The target is a DUF1849 domain-containing protein from Hyphomonadaceae, and the sequence used here may be a single domain of it. Its binding site is a stretch of largely nonpolar strands, bordered by short helices and loops that carry several acidic side chains.

Target sequence: MRNLLAASAAILMISGLNTAQADEGWPELFRTAVADFDGENQPHSYEMTVTRSTGDVLYSYAFDPSEDEPIQISDRSDDISEADLRQSLVEEDGDIWCDGMAERVLGDVELVSEDAETATFSFTPTAPPDADDMERLVIERTTGTMVIDKQSEQIRSFSYHLQESFKPVIVARVHAFDLQGACVASASGRAYLSELTIAIDVSAMGMRQTETTIQRVENVEAAL

Starting design, a helical minibinder of 63 residues: METEGEKALREFVEKFLPEYAGKEEKARKYAEDAIQLAGIGSIRNFILGVLISILIKKADEEQ

This is the structural model for those sequences.
């Protein structure tokens, strides 16, 4: 199973040839910031909290990869059973890092502003090869912005913004989609995604709904 | 007789969740879970869960 998935996913992305060709014309700072991490991949523990923008907690848990049971649920909404939440978290692998984003960038990258500490780039997002149709439809209609720290050469923040509303089917419309990520350096210097905000505004069959969730990662520590 | 909301829900599920086509109870469970677990679910689950929840509400009101 793993070898088949790795072989299928890795043929185009691990070879290095497509990666080098894909980023040939990118500014060096951008290419460095989105590249795969080339240091020692040390496991880390952390705490994850997901809330609505209203402040209501959907759930929170601790992840510790050194434990036989790495997920410890600490809070959850009354509407979410622990069993269902744990099942949804079964694939948690500790990948909280802001690097390795090159495969999510299509084509040209443009420097849009720069100061002494940061450079800001615009880019065209692309969905990963295994994305489903809805994720692909939304992502291909967004513009991306990335702020990169010049000294650390790491991503400081990024965002996707839906350019125009669209109808995925006749009876539904995606009016707005915005995604914002904030990255901070861990104690080892590697930047992790400390906050991810996703906001949508959609309608179908005459009913309209907005949702905003905020994911926060805290207490990131090297695991023993 | 399939209502307009039931048809919209069925066609939406067939298009975006084909593994649940013809499996209404599983599709309803997916939508309920995706809305409540939106932070786990990636962009896919967040958007699909909200849209399917709306379509379920419409179909149920028509019953």
């Amino acid at each position: 199973m793993r070898n088949l998935l790795a072989a299928s996913a890795a043929i185009l992305m691990i070879s290095g040839l497509n990666t080098a060709q894909a980023d040939e014309g990118w500014p060096e700072l951008f290419r460095t910031a989105v590249a795969d991490f080339d240091g020692e991949n040390q496991p880390h523990s952390y705490e994850m909290t997901v809330t609505r923008s209203t402040g209501d907690v959907l759930y929170s848990y601790a992840f510790d990869p050194s434990e036989d049971e790495p997920i410890q649920i600490s809070d959850r909404s009354d509407d979410i059973s622990e069993a269902d939440l744990r099942q949804s978290l079964v694939e948690e692998d500790g990948d909280i890092w802001c690097d390795g984003m090159a495969e999510r960038v299509l084509g040209d990258v443009e420097l849009v502003s720069e100061d002494a500490e940061t450079a800001t780039f615009s880019f065209t997002p692309t969905a990963p090869p295994d994305a489903d149709d809805m994720e692909r439809l939304v992502i291909e209609r967004t513009t991306g912005t990335m702020v990169i720290d010049k000294q650390s050469e790491q991503i400081r923040s990024f965002s996707y913004h839906l350019q125009e509303s669209f109808k995925p089917v006749i009876v539904a419309r995606v009016h707005a989609f915005d995604l914002q990520g904030a990255c901070v350096a861990s104690a080892s210097g590697r930047a992790y995604l400390s906050e991810l905000t996703i906001a949508i505004d959609v309608s179908a069959m005459g009913m309209r709904q907005t949702e905003t969730t905020i994911q926060r990662v805290e207490n990131v520590e090297a695991a023993l | 007789m399939e209502t307009e909301g039931e048809k919209a829900l069925r066609e939406f599920v067939e298009k975006f969740l084909p593994e649940y086509a013809g499996k209404e109870e599983k599709a309803r469970k997916y939508a309920e879970d995706a809305i409540q677990l939106a932070g786990i679910g990636s962009i896919r689950n967040f958007i699909l869960g909200v849209l399917i929840s709306i379509l379920i509400k419409k179909a149920d009101e028509e019953q």

All structures here are computed rather than measured, as is every verdict on whether a change helps, harms or spares binding. Each trial makes substitutions in the best binder so far, called the parent sequence, and is compared with it.

With alanine 8 to leucine and phenylalanine 46 to tyrosine, the binder's predicted hold on the target loosens. Leu8, in the first helix, settles against the target's Val171 and Met205. Tyr46, in the third, keeps the old ring's contacts and adds hydrogen bonds to the target backbone from Glu211 to Thr213. Binder Leu55 loses the target's Ala204, but the contacts do not clearly explain the decline.

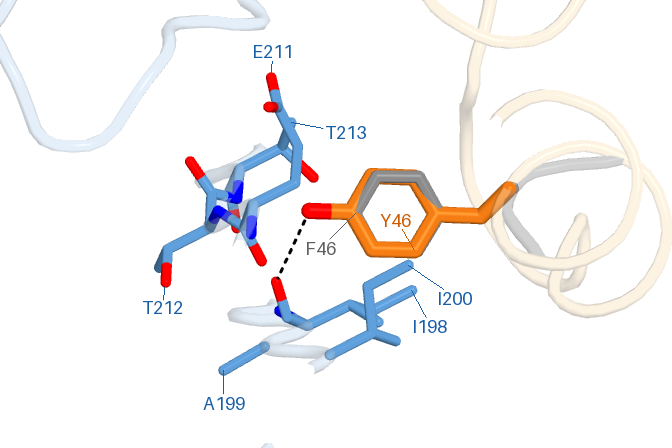
Phenylalanine 46 to tyrosine near target Ile198, Ile200 and Glu211 to Thr213, with the old side chain gray, the new one orange and target residues blue. Only one of the repeated predictions is pictured each time, with dashes for its possible hydrogen bonds; only those that persist from model to model count as bonds in the text.

Changing glycine 39 to arginine and leucine 55 to phenylalanine is expected to leave affinity intact. Arg39 gives the binder's loop a hydrogen bond to the backbone of target Ser88, and Phe55 adds target Val171 to its neighbors. Binder Lys15 and Phe16 both lose target Val169, so gains and losses may cancel.

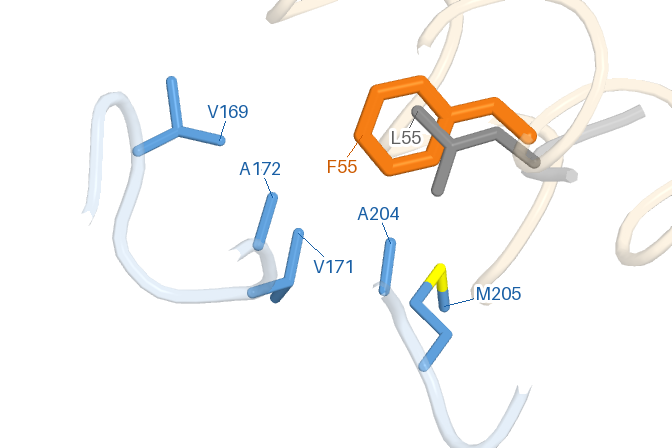
Leucine 55 to phenylalanine, with target Val171, Ala204 and Met205.

The binder is changed by alanine 38 to leucine and leucine 48 to phenylalanine, and the predicted result is impaired binding. Neither larger side chain gains much: Leu38 only grazes the target, and Phe48 meets target Met134 as leucine did. The bulk may disturb the fit, since binder Phe16, Phe46 and Ile47 each lose a contact.

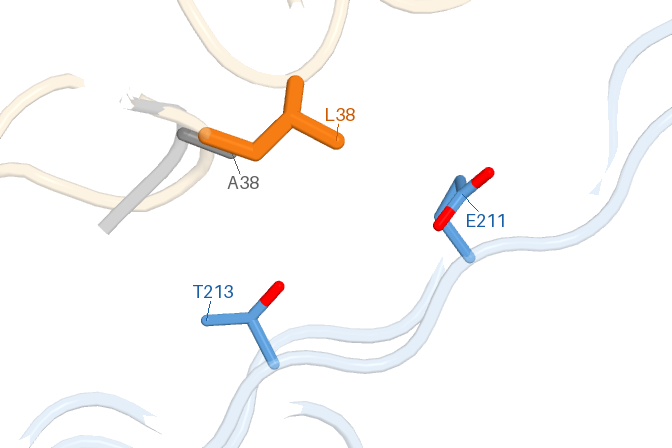
Alanine 38 to leucine, with target Glu211 and Thr213.

From what the model says, leucine 51 to arginine likely diminishes binding greatly. Leu51, in the third helix, rests on target Val202, whereas the variant cannot be placed reliably on the target. A long, charged side chain probably suits this nonpolar spot poorly.

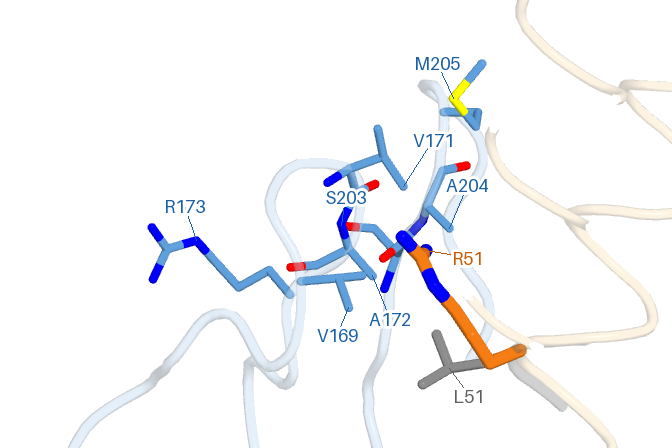
Leucine 51 to arginine, laid onto the parent's pose near target Val171, Ala172 and Ala204.

Predicted binding strength with lysine 15 to glutamine and isoleucine 35 to leucine seems level with the parent's. Gln15 only brushes target Val169, against which lysine lay, while Leu35 gains target Glu211. The exchange appears roughly even.

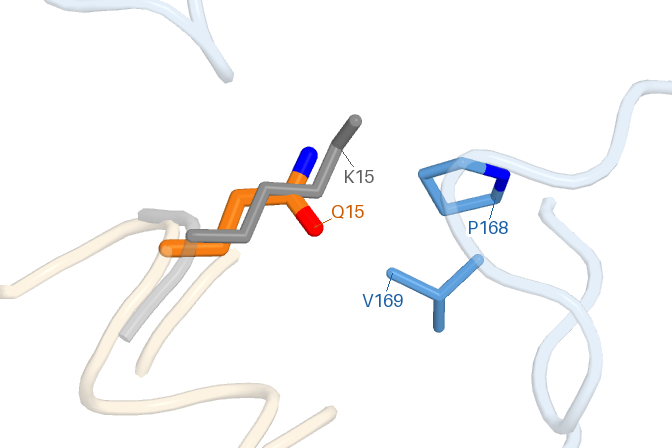
Lysine 15 to glutamine, with target Pro168 and Val169.

With glycine 39 to phenylalanine and isoleucine 54 to glutamine, the modelled hold weakens. Phe39 finds no steady partner. Gln54 hydrogen-bonds to the backbone of target Ala204 and Met207, where isoleucine simply packed. Polar groups must shed water to bind, so such bonds may not repay the loss of a nonpolar side chain, though either substitution could be responsible.

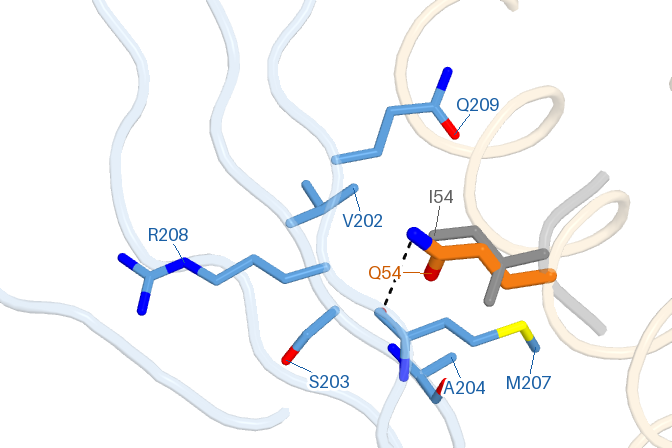
Isoleucine 54 to glutamine, with target Ser203, Ala204 and Met207.

Changing phenylalanine 46 to tryptophan and isoleucine 47 to arginine is expected to lower affinity sharply. No dependable pose emerges. In the parent, Ile47 nestles among the target's Met134, Val138, Phe177 and Ile200, an unpromising place for a charge, and the bigger ring next door may add crowding.

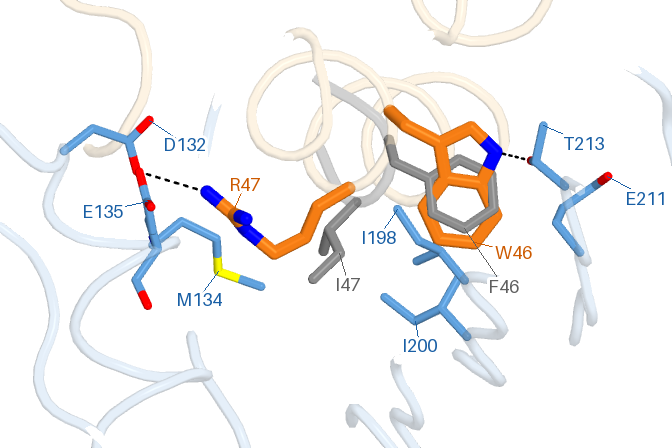
Phenylalanine 46 to tryptophan and isoleucine 47 to arginine, with target Met134, Ile198 and Ile200.

The binder is changed by isoleucine 40 to alanine and isoleucine 43 to proline, and enhanced binding is predicted. Ala40 largely withdraws from target Tyr59. Pro43 keeps target Phe177, giving up Glu135, Ile139 and Leu179 for Ile198. Proline often suits the start of a helix, and the smaller pair may let the binder reseat: its Gln36 now bonds to the backbone of target Asp79, and its Leu37 reaches target Tyr59. Both substitutions enter the parent sequence.

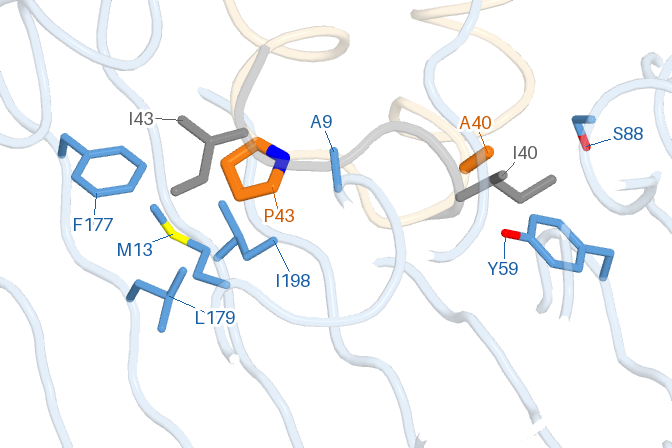
Isoleucine 43 to proline and isoleucine 40 to alanine, with target Tyr59, Phe177 and Ile198.

According to the model, phenylalanine 46 to leucine likely enhances binding. The ring lay on the target's Ile200, Glu211 and Thr213, while leucine sits on Ile198 and Ile200. A compact aliphatic side chain seems the better match for these isoleucines, and Leu46 is carried forward.

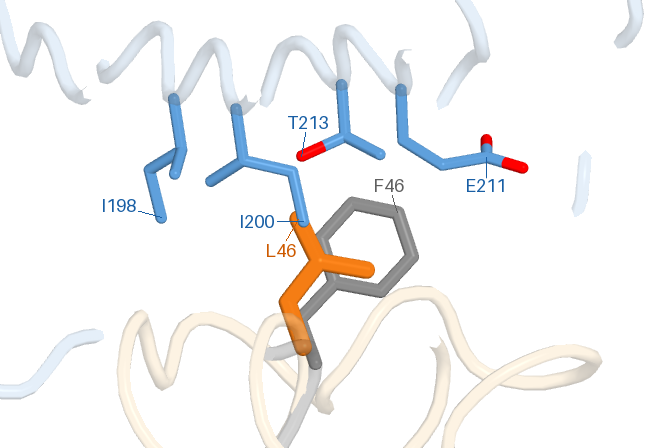
Phenylalanine 46 to leucine, with target Ile198, Ile200, Glu211 and Thr213.

Predicted binding strength with glycine 41 to leucine and leucine 46 to tryptophan seems far lower than the parent's. Leu41 meets the target's Tyr59, Ser88 and Leu89, and Trp46 spreads onto Glu211 through Thr213. Touching more is no guarantee of fitting better: the loop may need glycine's flexibility, or tryptophan may be too large.

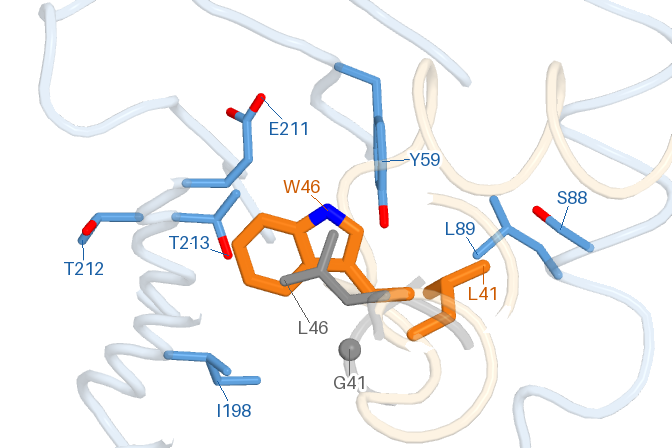
Leucine 46 to tryptophan and glycine 41 to leucine, with target Tyr59, Leu89, Ile198 and Thr213.

With glutamine 36 to phenylalanine and isoleucine 54 to valine, the computed hold loosens greatly. Phe36 reaches target Leu58 and Ser77 and makes a backbone bond to Tyr59, but forfeits the bond to Asp79. Val54 keeps its partners and adds target Gln209. Binder Ile35 loses its backbone bond to target Arg52, and binder Leu37 leaves target Tyr59 and Ile80, suggesting that this segment is displaced.

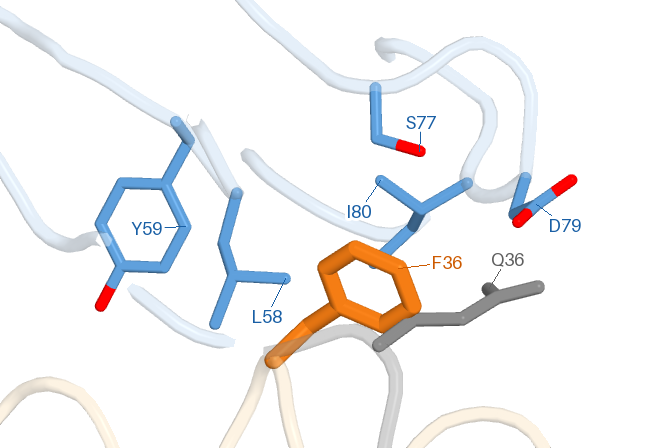
Glutamine 36 to phenylalanine, with the old binder laid onto the new pose near target Leu58, Tyr59, Asp79 and Ile80.

Changing glutamine 36 to arginine and alanine 38 to proline is expected to preserve affinity. Arg36 trades the backbone hydrogen bond for a salt bridge with the same target residue, Asp79, perhaps an even swap. Pro38 adds target Val50 and Leu58 without evident benefit.

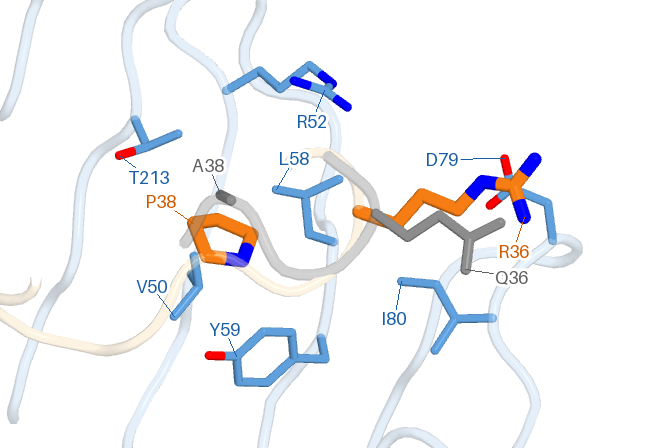
Glutamine 36 to arginine and alanine 38 to proline, with target Val50, Leu58 and Asp79.

The binder is changed by leucine 37 to phenylalanine and lysine 58 to valine, and the model predicts stronger binding. Phe37 keeps the target's Tyr59, Ile80 and Leu85 and extends to Asp84 and Ser88. Val58, late in the third helix, adds target Met207 to Met205. Either may improve nonpolar packing, and both pass into the parent sequence.

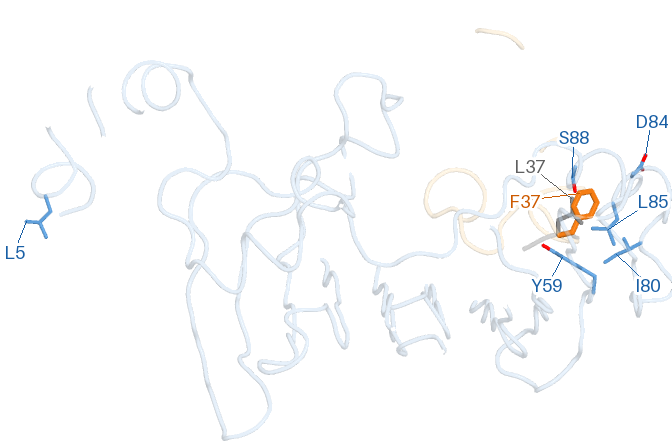
Leucine 37 to phenylalanine, with target Tyr59, Ile80, Asp84, Leu85 and Ser88.

From what the model says, phenylalanine 37 to tryptophan with leucine 51 to serine likely diminishes binding severely. Trp37 retains the same neighbors and gains a backbone bond to target Tyr59, although binder Gln36 loses its bond to target Asp79. Ser51 scarcely reaches target Val202, and that lost packing is a plausible cause.

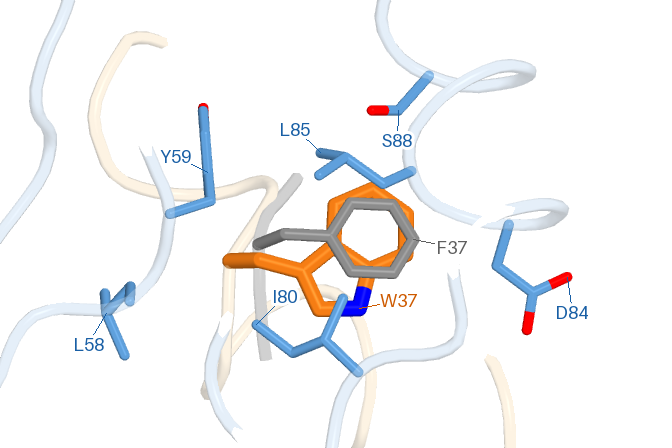
Phenylalanine 37 to tryptophan, with target Tyr59, Ile80 and Leu85.

Predicted binding strength for the arginine 44 to lysine variant seems lower than the parent's. Lysine keeps the salt bridge to target Asp132 and also touches Glu135, so charge alone is not enough. Arginine's broader tip may seat the helix better, since binder Ala40 and Val50 each lose a contact in the variant.

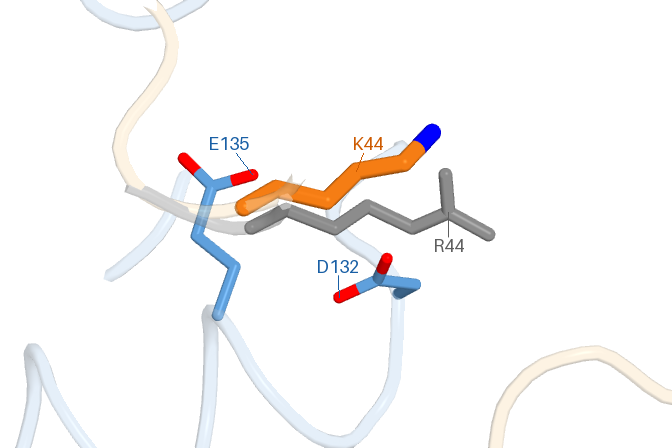
Arginine 44 to lysine, with target Asp132 and Glu135.

With leucine 46 to asparagine and leucine 51 to histidine, the predicted hold slackens greatly. Asn46 loses target Ile200, while His51 adds target Met134 and Pro168 to Val202. Both put polar groups on nonpolar surface, which probably outweighs the extra reach.

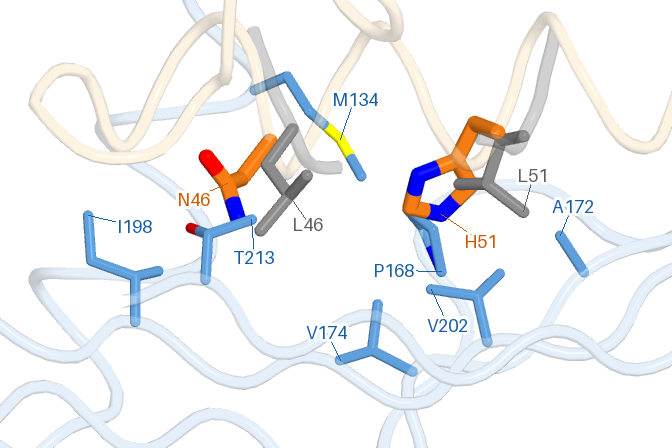
Leucine 51 to histidine and leucine 46 to asparagine, with target Met134, Pro168, Ile198 and Val202.

Changing isoleucine 47 to phenylalanine is expected to leave affinity about where it was. The ring keeps isoleucine's partners and adds target Val174 and Val202, while binder Phe12 loses target Met134. This pocket appears to accept a larger nonpolar group without rewarding it.

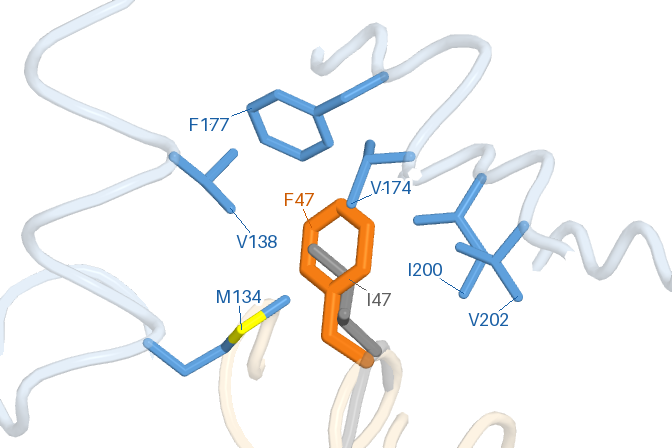
Isoleucine 47 to phenylalanine, with target Met134, Val138, Val174, Phe177, Ile200 and Val202.

The binder is changed by lysine 15 to histidine and proline 43 to isoleucine, and weaker binding is predicted. His15 slips off target Val169, and Ile43 returns to target Ile139 and Leu179 at the expense of Ile198. Binder Ile35 and Gln36 lose their bonds to the target backbone. This fits a role for proline in seating the binder, without isolating it.

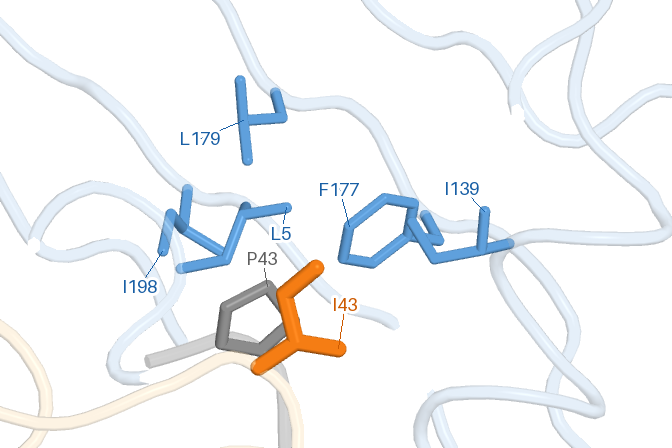
Proline 43 to isoleucine, with target Ile139, Phe177, Leu179 and Ile198.

The best design overall carries Phe37, Ala40, Pro43, Leu46 and Val58. It is predicted to bind far better than the starting design, with a confidently modelled interface.

Final sequence: METEGEKALREFVEKFLPEYAGKEEKARKYAEDAIQFAGAGSPRNLILGVLISILIKVADEEQ

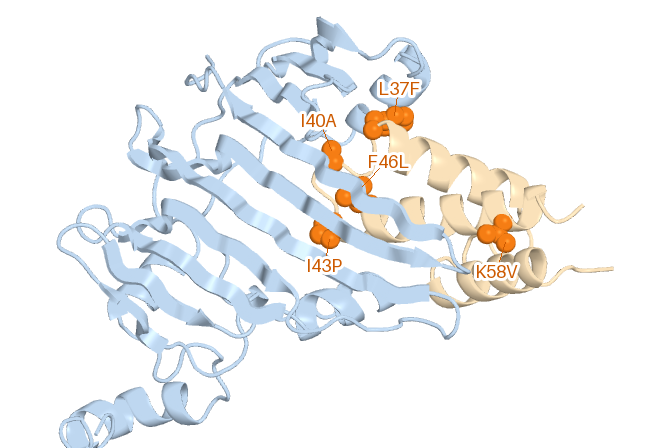
The whole final complex, with the target pale blue, the binder pale orange and the side chains that differ from the start as orange spheres.

Against this target, the predictions favor a nonpolar face on the binder's third helix: Leu46 on the target's Ile198 and Ile200, isoleucine or phenylalanine at 47 among its Met134, Val138 and Phe177, and Leu51 on its Val202. Binder Ile54, Leu55 and Val58 extend that face across the target's Ala204, Met205 and Met207, while binder Phe12 and Phe16 cover the target's Met134 and Val169.

Around this core, they favor arginine over lysine at 44 opposite target Asp132, glutamine or arginine at 36 beside target Asp79, Phe37 against target Tyr59, Ile80 and Leu85, and the compact pairing of Ala40 with Pro43. They argue against polar or charged side chains at 46, 47 and 51 and large rings at 46, although much of that evidence comes from paired substitutions. Extra contacts or hydrogen bonds alone are a poor guide to predicted affinity.